The surface this nanobody covered was a helix and the strand beside it, on a dodecin domain-containing protein from a Nitrososphaerota archaeon. Hydrophobic side chains lay between the two, with charged ones around them.

The target: MFKFHMIGTIGFESEILSSVTENIDKFIEEMTKQHGSTFKLIDIKFSSAAKPVEGTRQNSDVNYSALVIYEV

The starting nanobody: QVQLQESGGGLVQAGGSLRLSCAASGSISSAKTVGWYRQAPGKQREFVAISVNGFDLFAGSVKGRFTISRDNAKNTVYLQMNSLEPEDTAVYYCNVLIGREDYWGQGTQVTVSA

Predicted complex (target, then binder):
Amino acid sequence: MFKFHMIGTIGFESEILSSVTENIDKFIEEMTKQHGSTFKLIDIKFSSAAKPVEGTRQNSDVNYSALVIYEV
Amino acid sequence: QVQLQESGGGLVQAGGSLRLSCAASGSISSAKTVGWYRQAPGKQREFVAISVNGFDLFAGSVKGRFTISRDNAKNTVYLQMNSLEPEDTAVYYCNVLIGREDYWGQGTQVTVSA
């Protein structure tokens, strides 16, 4: 029986941190359903970056990014 | 070479809490990914919670009610389950990924009665 293992990556971005984590949660749910135990979550690389203010006072000007590294 | 043993399952009333433990026979300090999965009779195994590189991830049906943690000094992974519902009834499995090698426990039964 052949078994192919491929490394994959998928990225998520949002100005709302909970949107990034929710998208990752949904991705893992889908991949677990489709691939079962052959899906392995290897790592998440996370970053946040300040955004410039554009002429008005702001309270949240951060962009959140996550790179999800997985195997199937 | 790592063996995992789950414990802490049992019968609990709806609204109750349980804490599952997964004891490893060796060091898990190098594992980036630890997790919990569950399988109810007649259903596919589903993701419950994963902790990877400082991020905790949850299935939508358990988010806000369950937490995942680990204690590397004790080589143990935990799942704290609060506000349990009958739909949480399943066999719960822990999983540890060391490098690219998967390790699985044999499971512990959780039964939530109305």

Each chain is numbered sequentially, without an antibody numbering scheme. Every structure and outcome here was computed, and none was confirmed by experiment.

At the start, the binder's framework and CDR2 lay against the target's helix, around I24, D25, I28, E29 and T32. All three CDRs reached the target's strand, between K40 and F46. Each mutant was built on the best design so far, the incumbent, and compared with it. Edited residues are always the binder's, and the residues they touch are the target's.

We began with L57I/L97R/R100L. L57 in CDR2 rested on the target's I24 and I28. In CDR3, L97 lay against K40 and I42, while R100 touched I7, formed a salt bridge with E71 and hydrogen-bonded to K40 through its backbone. Predicted binding was far weaker, and no reliable pose emerged. Arginine beside the target's K40 may have been repelled, but the edits could not be separated.

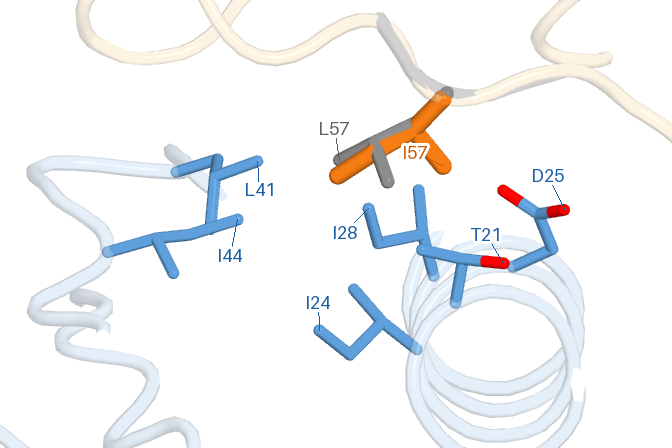
L57I laid onto the earlier pose near the target's I24 and I28, with the old side chain gray, the new one orange and target residues blue. Dashes in these pictures mark polar contacts in a single prediction; a bond that most other predictions lack is treated as absent in the text.

Next came T33N/A59R/D102Y. T33 in CDR1 hydrogen-bonded to the backbone of the target's L41, A59 in CDR2 touched E29, and D102 in CDR3 lay against K40. Predicted binding was stronger, and this mutant became the incumbent. N33 kept the hydrogen bond, R59 added a salt bridge with E29, and Y102 stayed on K40 while bonding to the L41 backbone. A few contacts lapsed, including L57's with I28. Pairing a positive charge with the acidic helix plausibly helped, though the credit belonged to the set.

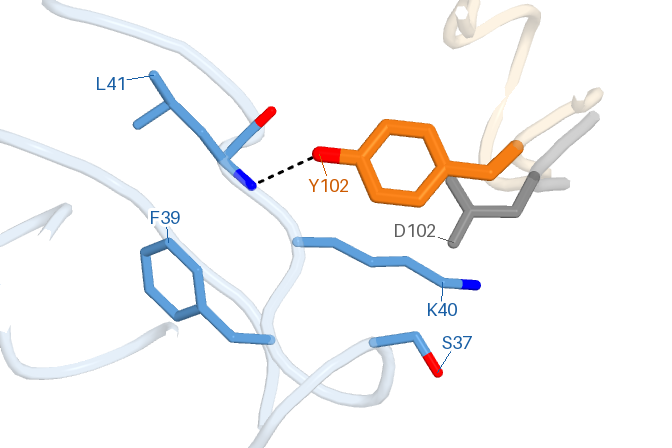
D102Y beside the target's F39, K40 and L41.

I50H/L57S changed two CDR2 residues, which sat on the target's L41 and I24 respectively. The mutant was predicted to bind far more weakly and could not be placed with confidence. Both replacements were more polar, probably a poor match for those hydrophobic partners.

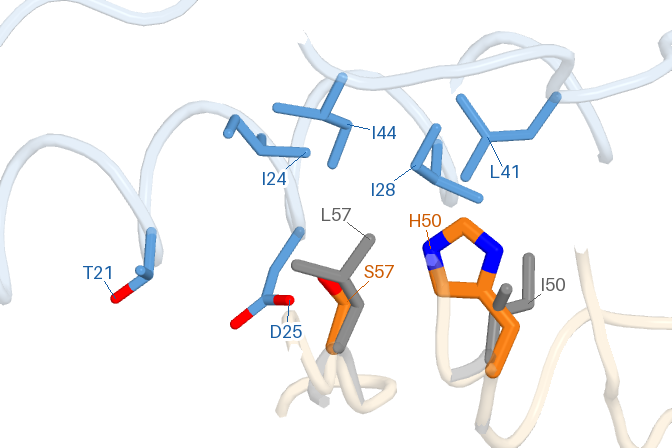
L57S and I50H laid onto the earlier pose, near the target's I24, I28 and L41.

I50V/L57M/R59N altered the same pair, on L41 and I24, along with the arginine paired with E29. Here predicted binding was weaker, and the nanobody sat differently. V50 only grazed the target's L17 and T21, M57 lay on I44 and F46, and N59 found no lasting partner. Losing the salt bridge and trimming position 50 may have loosened the original arrangement.

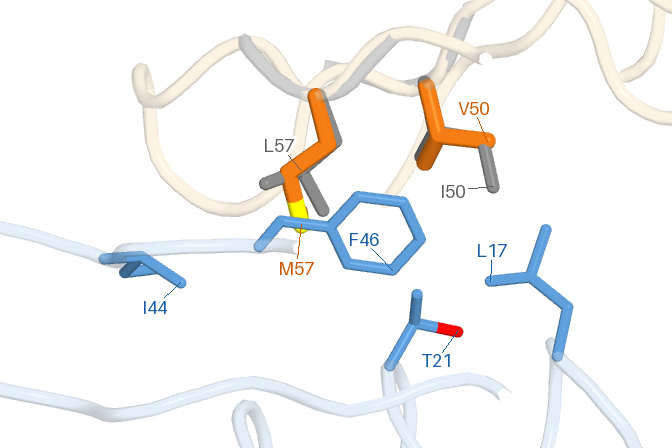
L57M and I50V, with the old binder laid onto the new pose, near the target's L17, T21, I44 and F46.

In V52H/L57Q, the CDR2 valine had been touching the target's L41 and I44, and the leucine I24. The prediction was for much weaker binding, with no dependable pose. Burying polar groups against hydrocarbon costs them their bonds to water, which may explain the result.

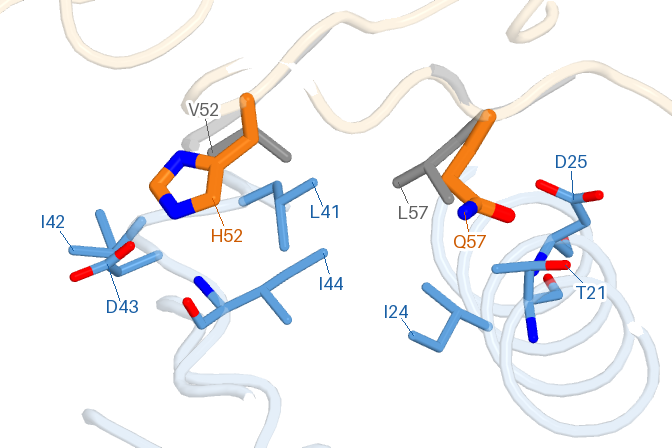
L57Q and V52H laid onto the earlier pose, near the target's I24, L41 and I44.

F55Y/L57F also stayed within CDR2, where F55 touched the target's I44 and F46 and L57 touched I24. Predicted binding strengthened, and both edits joined the incumbent. Y55 kept only F46, but F57 reached T21, I24, D25, I28, I44 and F46. The binder's G60 lost a backbone hydrogen bond to E29. A broad nonpolar ring spanning helix and strand seemed the likeliest source of the gain, although the edits came together.

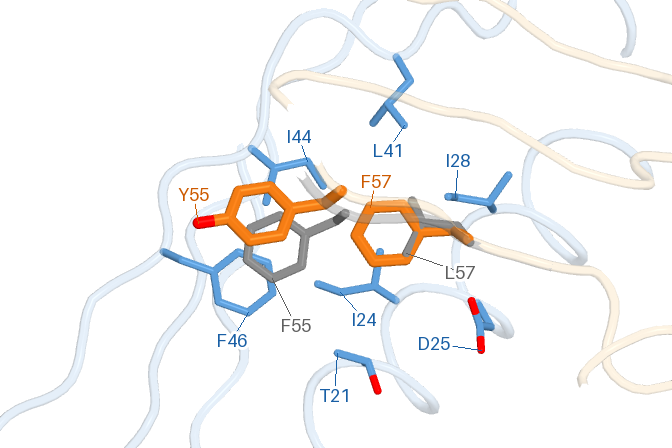
L57F and F55Y among the target's T21, I24, D25, I28, I44 and F46.

Y55K/F58K replaced the ring on the target's F46 and a CDR2 residue whose backbone hydrogen-bonded to D25. Binding was predicted to be far weaker, and no convincing pose was found. Lysine may have covered F46 poorly. A backbone bond needs no particular side chain, so the contacts said little about position 58.

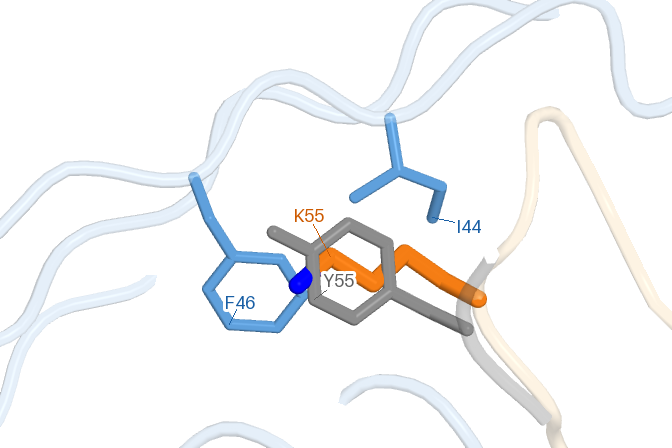
Y55K laid onto the earlier pose, beside the target's I44 and F46.

Then came K32R/L97Q. K32 in CDR1, originally paired with the target's D43, by now only brushed I42, while L97 lay on K40 and I42. Predicted binding became much weaker. R32 skimmed I42 and D43, Q97 skimmed L41 and I42, and the binder's R100 lost its backbone bond to K40. Leucine's fit may have helped hold CDR3 against the strand.

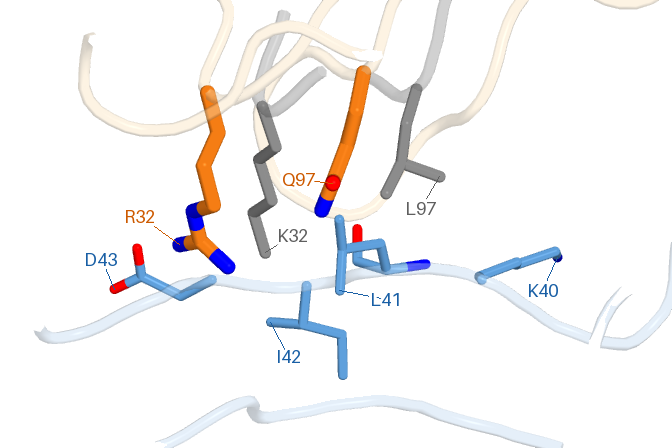
L97Q and K32R along the target's K40, L41, I42 and D43.

K32Y/F57Q/Y102I touched every CDR, changing the lysine near the target's I42, the ring between helix and strand, and the tyrosine on K40. The outcome was far weaker predicted binding, without a trustworthy pose. Giving up F57's broad hydrophobic contact was one plausible cause among the three edits.

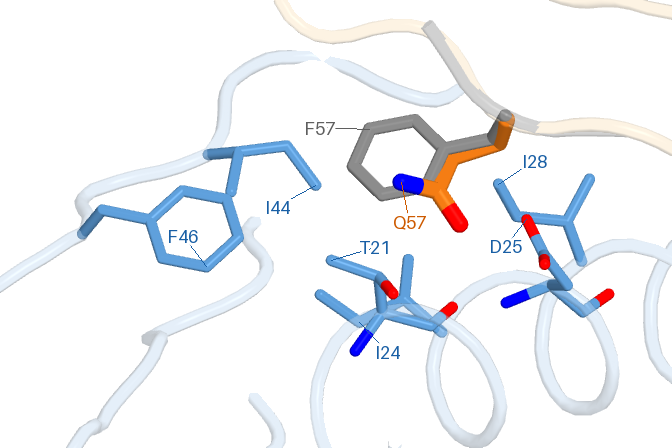
F57Q laid onto the earlier pose, near the target's I24, I28, I44 and F46.

L97T/Y102F changed two CDR3 residues that both leaned on the target's K40, with L97 also on I42. This mutant, too, was expected to bind far more weakly. F102 stayed on K40, but T97 scarcely reached L41, and R100's backbone bond was lost. The binder's K32 and G60 regained their bonds to D43 and E29, evidently without compensating. Threonine was perhaps unable to reproduce leucine's fit.

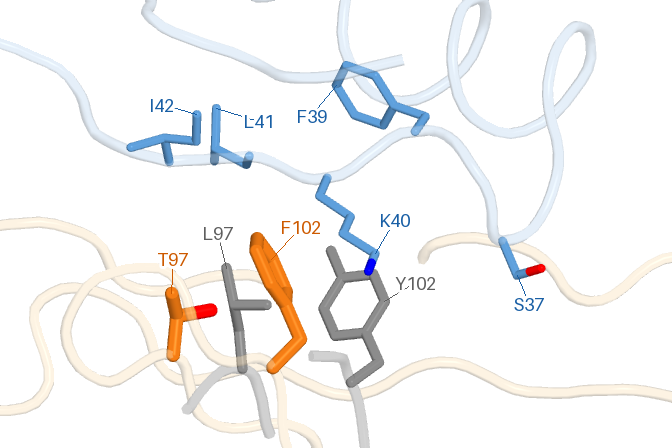
Y102F and L97T near the target's K40, L41 and I42.

F57Y/F58K/L97Y edited the bridging ring, its neighbor bonded to the target's D25, and the leucine on K40 and I42. Predicted binding was far weaker. Y57 kept most of the ring's partners but lost F46, and K58 preserved the backbone bond. Y97 held only I42, while the binder's R100 lost its bonds to both K40 and E71. I50 gained contact with I28, but disturbance of CDR3 may have mattered more.

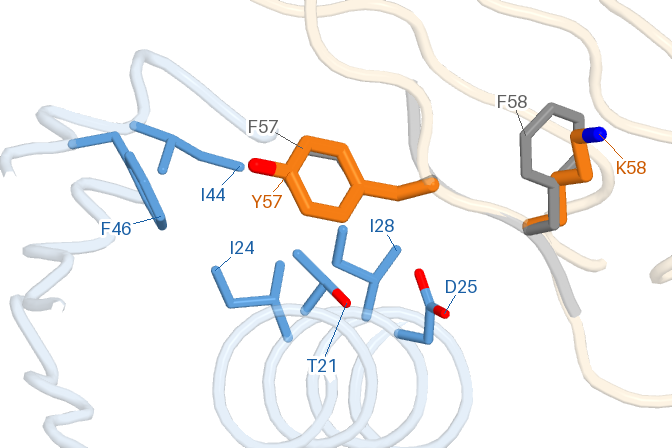
F57Y and F58K near the target's I24, D25, I28 and F46.

With N33Y/Y55L, the residues in question were the asparagine bonded to the target's L41 backbone and the tyrosine on F46. Much weaker binding was predicted, and the pose was uncertain. A bulky ring at 33 may have crowded the strand, or leucine may have suited F46 less well.

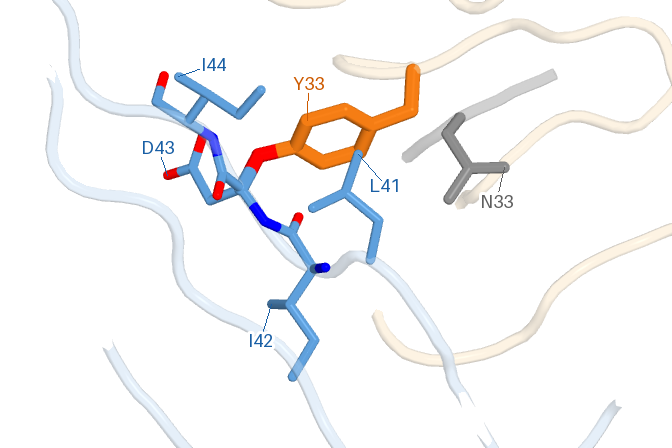
N33Y beside the target's L41, I42, D43 and I44.

N33L/F57R/R59T replaced that same asparagine, the ring spanning helix and strand, and the arginine paired with the target's E29. Predicted binding came out far weaker. L33 touched L41 without a hydrogen bond. R57 bonded to the T21 backbone and formed a salt bridge with D25, but left I28, I44 and F46. T59 hydrogen-bonded to E29, as did the binder's G60, while F58 and R100 lost their backbone bonds. New polar contacts apparently could not repay what was lost.

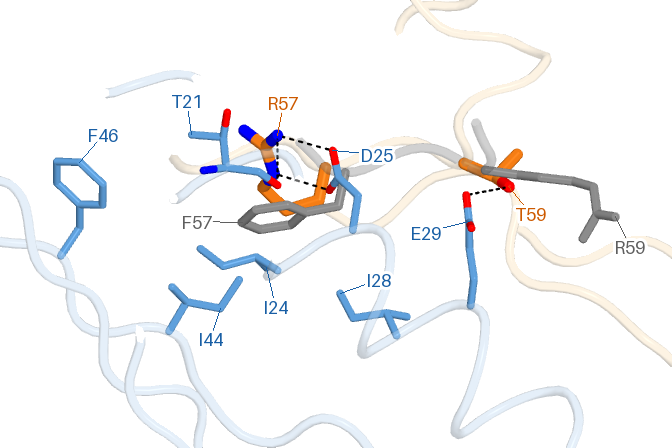
F57R and R59T near the target's T21, D25, I28 and E29.

I50L/F57Y was chemically modest. I50 lightly touched the target's I28 and L41, next to F57's broad patch. Predicted binding was nevertheless far weaker. L50 settled on L41, Y57 lost T21 and F46, and the binder's K32 regained its salt bridge with D43. The added hydroxyl may have fitted poorly, since both tyrosine mutants at 57 lost F46, but these small shifts did not fully explain so large a drop.

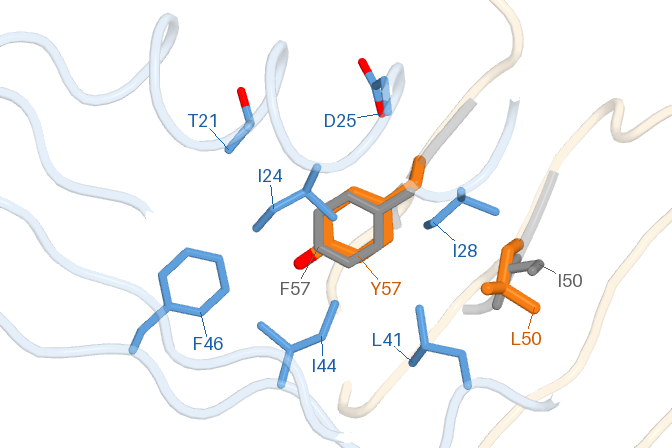
F57Y and I50L near the target's I24, I28, L41, I44 and F46.

N33D/N53Y changed two asparagines along the strand. N33 bonded to the target's L41 backbone, and N53 in CDR2 to D43 and the I44 backbone. The mutant had much weaker predicted binding and no settled pose. Aspartate's side chain cannot donate a hydrogen bond and might be repelled by D43, while tyrosine probably could not reproduce N53's compact bonding.

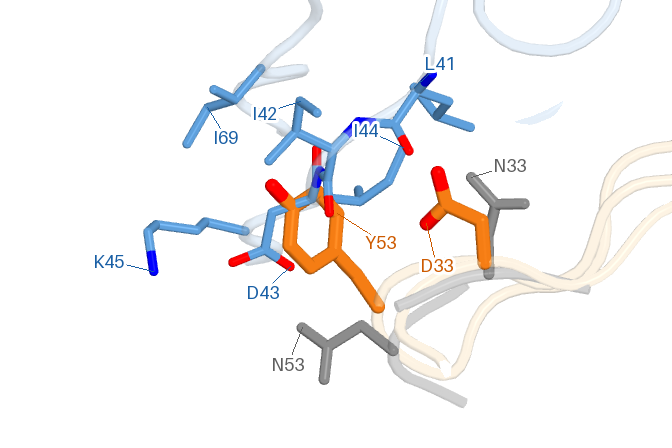
N53Y and N33D laid onto the earlier pose, along the target's L41, D43 and I44.

F58V/L97F changed the residue whose backbone held the target's D25 and the leucine on K40 and I42. Predicted binding was again far weaker, with no credible pose. Both positions stayed hydrophobic, so shape may have mattered, though either edit could have been responsible.

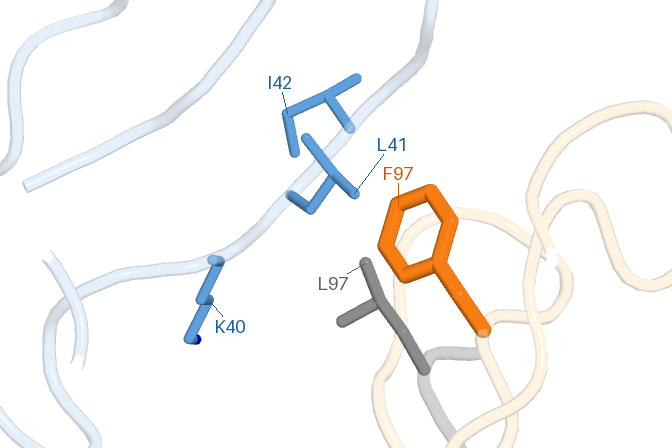
L97F beside the target's K40, L41 and I42.

In N33S/Y55F/R100G, the old residues supplied the bond to the target's L41, the contact with F46, and the bonds to K40 and E71. Predicted binding was essentially unchanged, and the incumbent stayed. S33 just brushed L41, F55 remained on F46, and G100 kept the backbone bond to K40 without any salt bridge. Unless the edits offset one another, the backbone at 100 mattered more than its charge, and the hydroxyl at 55 added little.

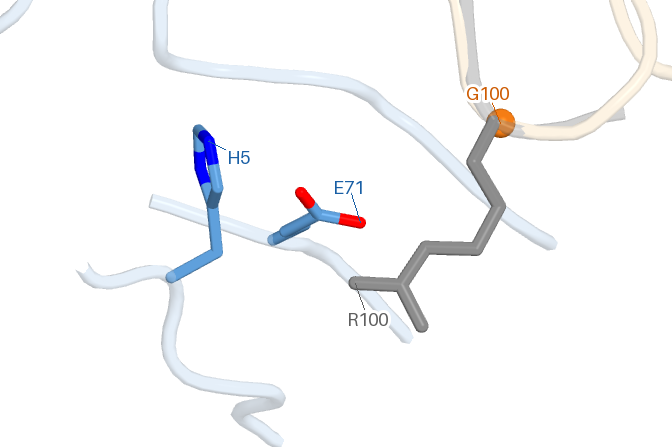
R100G near the target's H5 and E71.

K32Q/F57N exchanged the lysine grazing the target's I42 and the ring between helix and strand for amides. Far weaker binding was predicted, and no firm pose appeared. Since K32 contributed little contact, a small polar residue at 57 was the likelier problem.

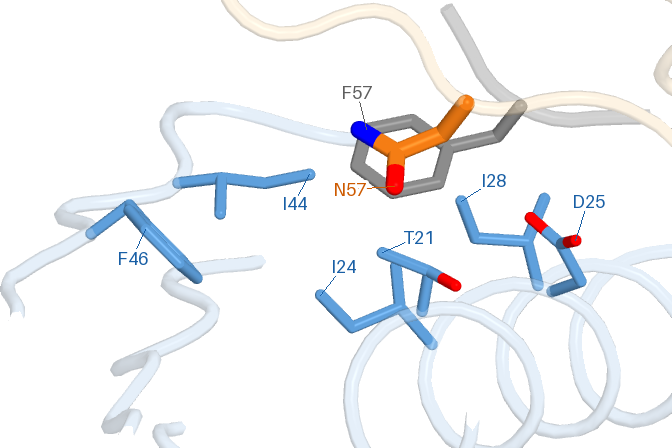
F57N among the target's I24, I28, I44 and F46.

The best design overall therefore carried T33N/F55Y/L57F/A59R/D102Y. Its predicted binding was far stronger than the starting nanobody's, and its modelled interface was moderately confident.

The final sequence: QVQLQESGGGLVQAGGSLRLSCAASGSISSAKNVGWYRQAPGKQREFVAISVNGYDFFRGSVKGRFTISRDNAKNTVYLQMNSLEPEDTAVYYCNVLIGREYYWGQGTQVTVSA

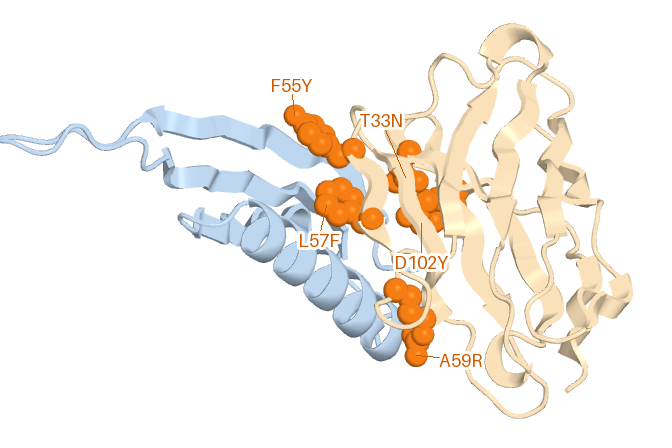
The whole final complex, with the target pale blue, the binder pale orange and side chains that differ from the start as orange spheres.

So what did this target want? Every mutant combined edits, so these remain inferences. The predictions favored hydrophobic cover between the target's helix and strand: phenylalanine at binder position 57 across I24, I28, I44 and F46, either phenylalanine or tyrosine at 55, and the original I50 and V52 near L41. On the helix, they favored the binder's R59 and K63 opposite E29 and D25, with F58's backbone bonded to D25. The framework's Y37 and F47 also covered the helix, but were never varied.

Along the target's strand, the predictions favored a small, neutral polar residue at binder position 33, asparagine at 53, leucine at 97, tyrosine at 102 and a backbone hydrogen bond from 100 to K40. They argued against polar or charged residues at 57, including tyrosine, against bulk or negative charge at 33, and against every replacement tried for L97 or F58, even where new hydrogen bonds or salt bridges appeared elsewhere.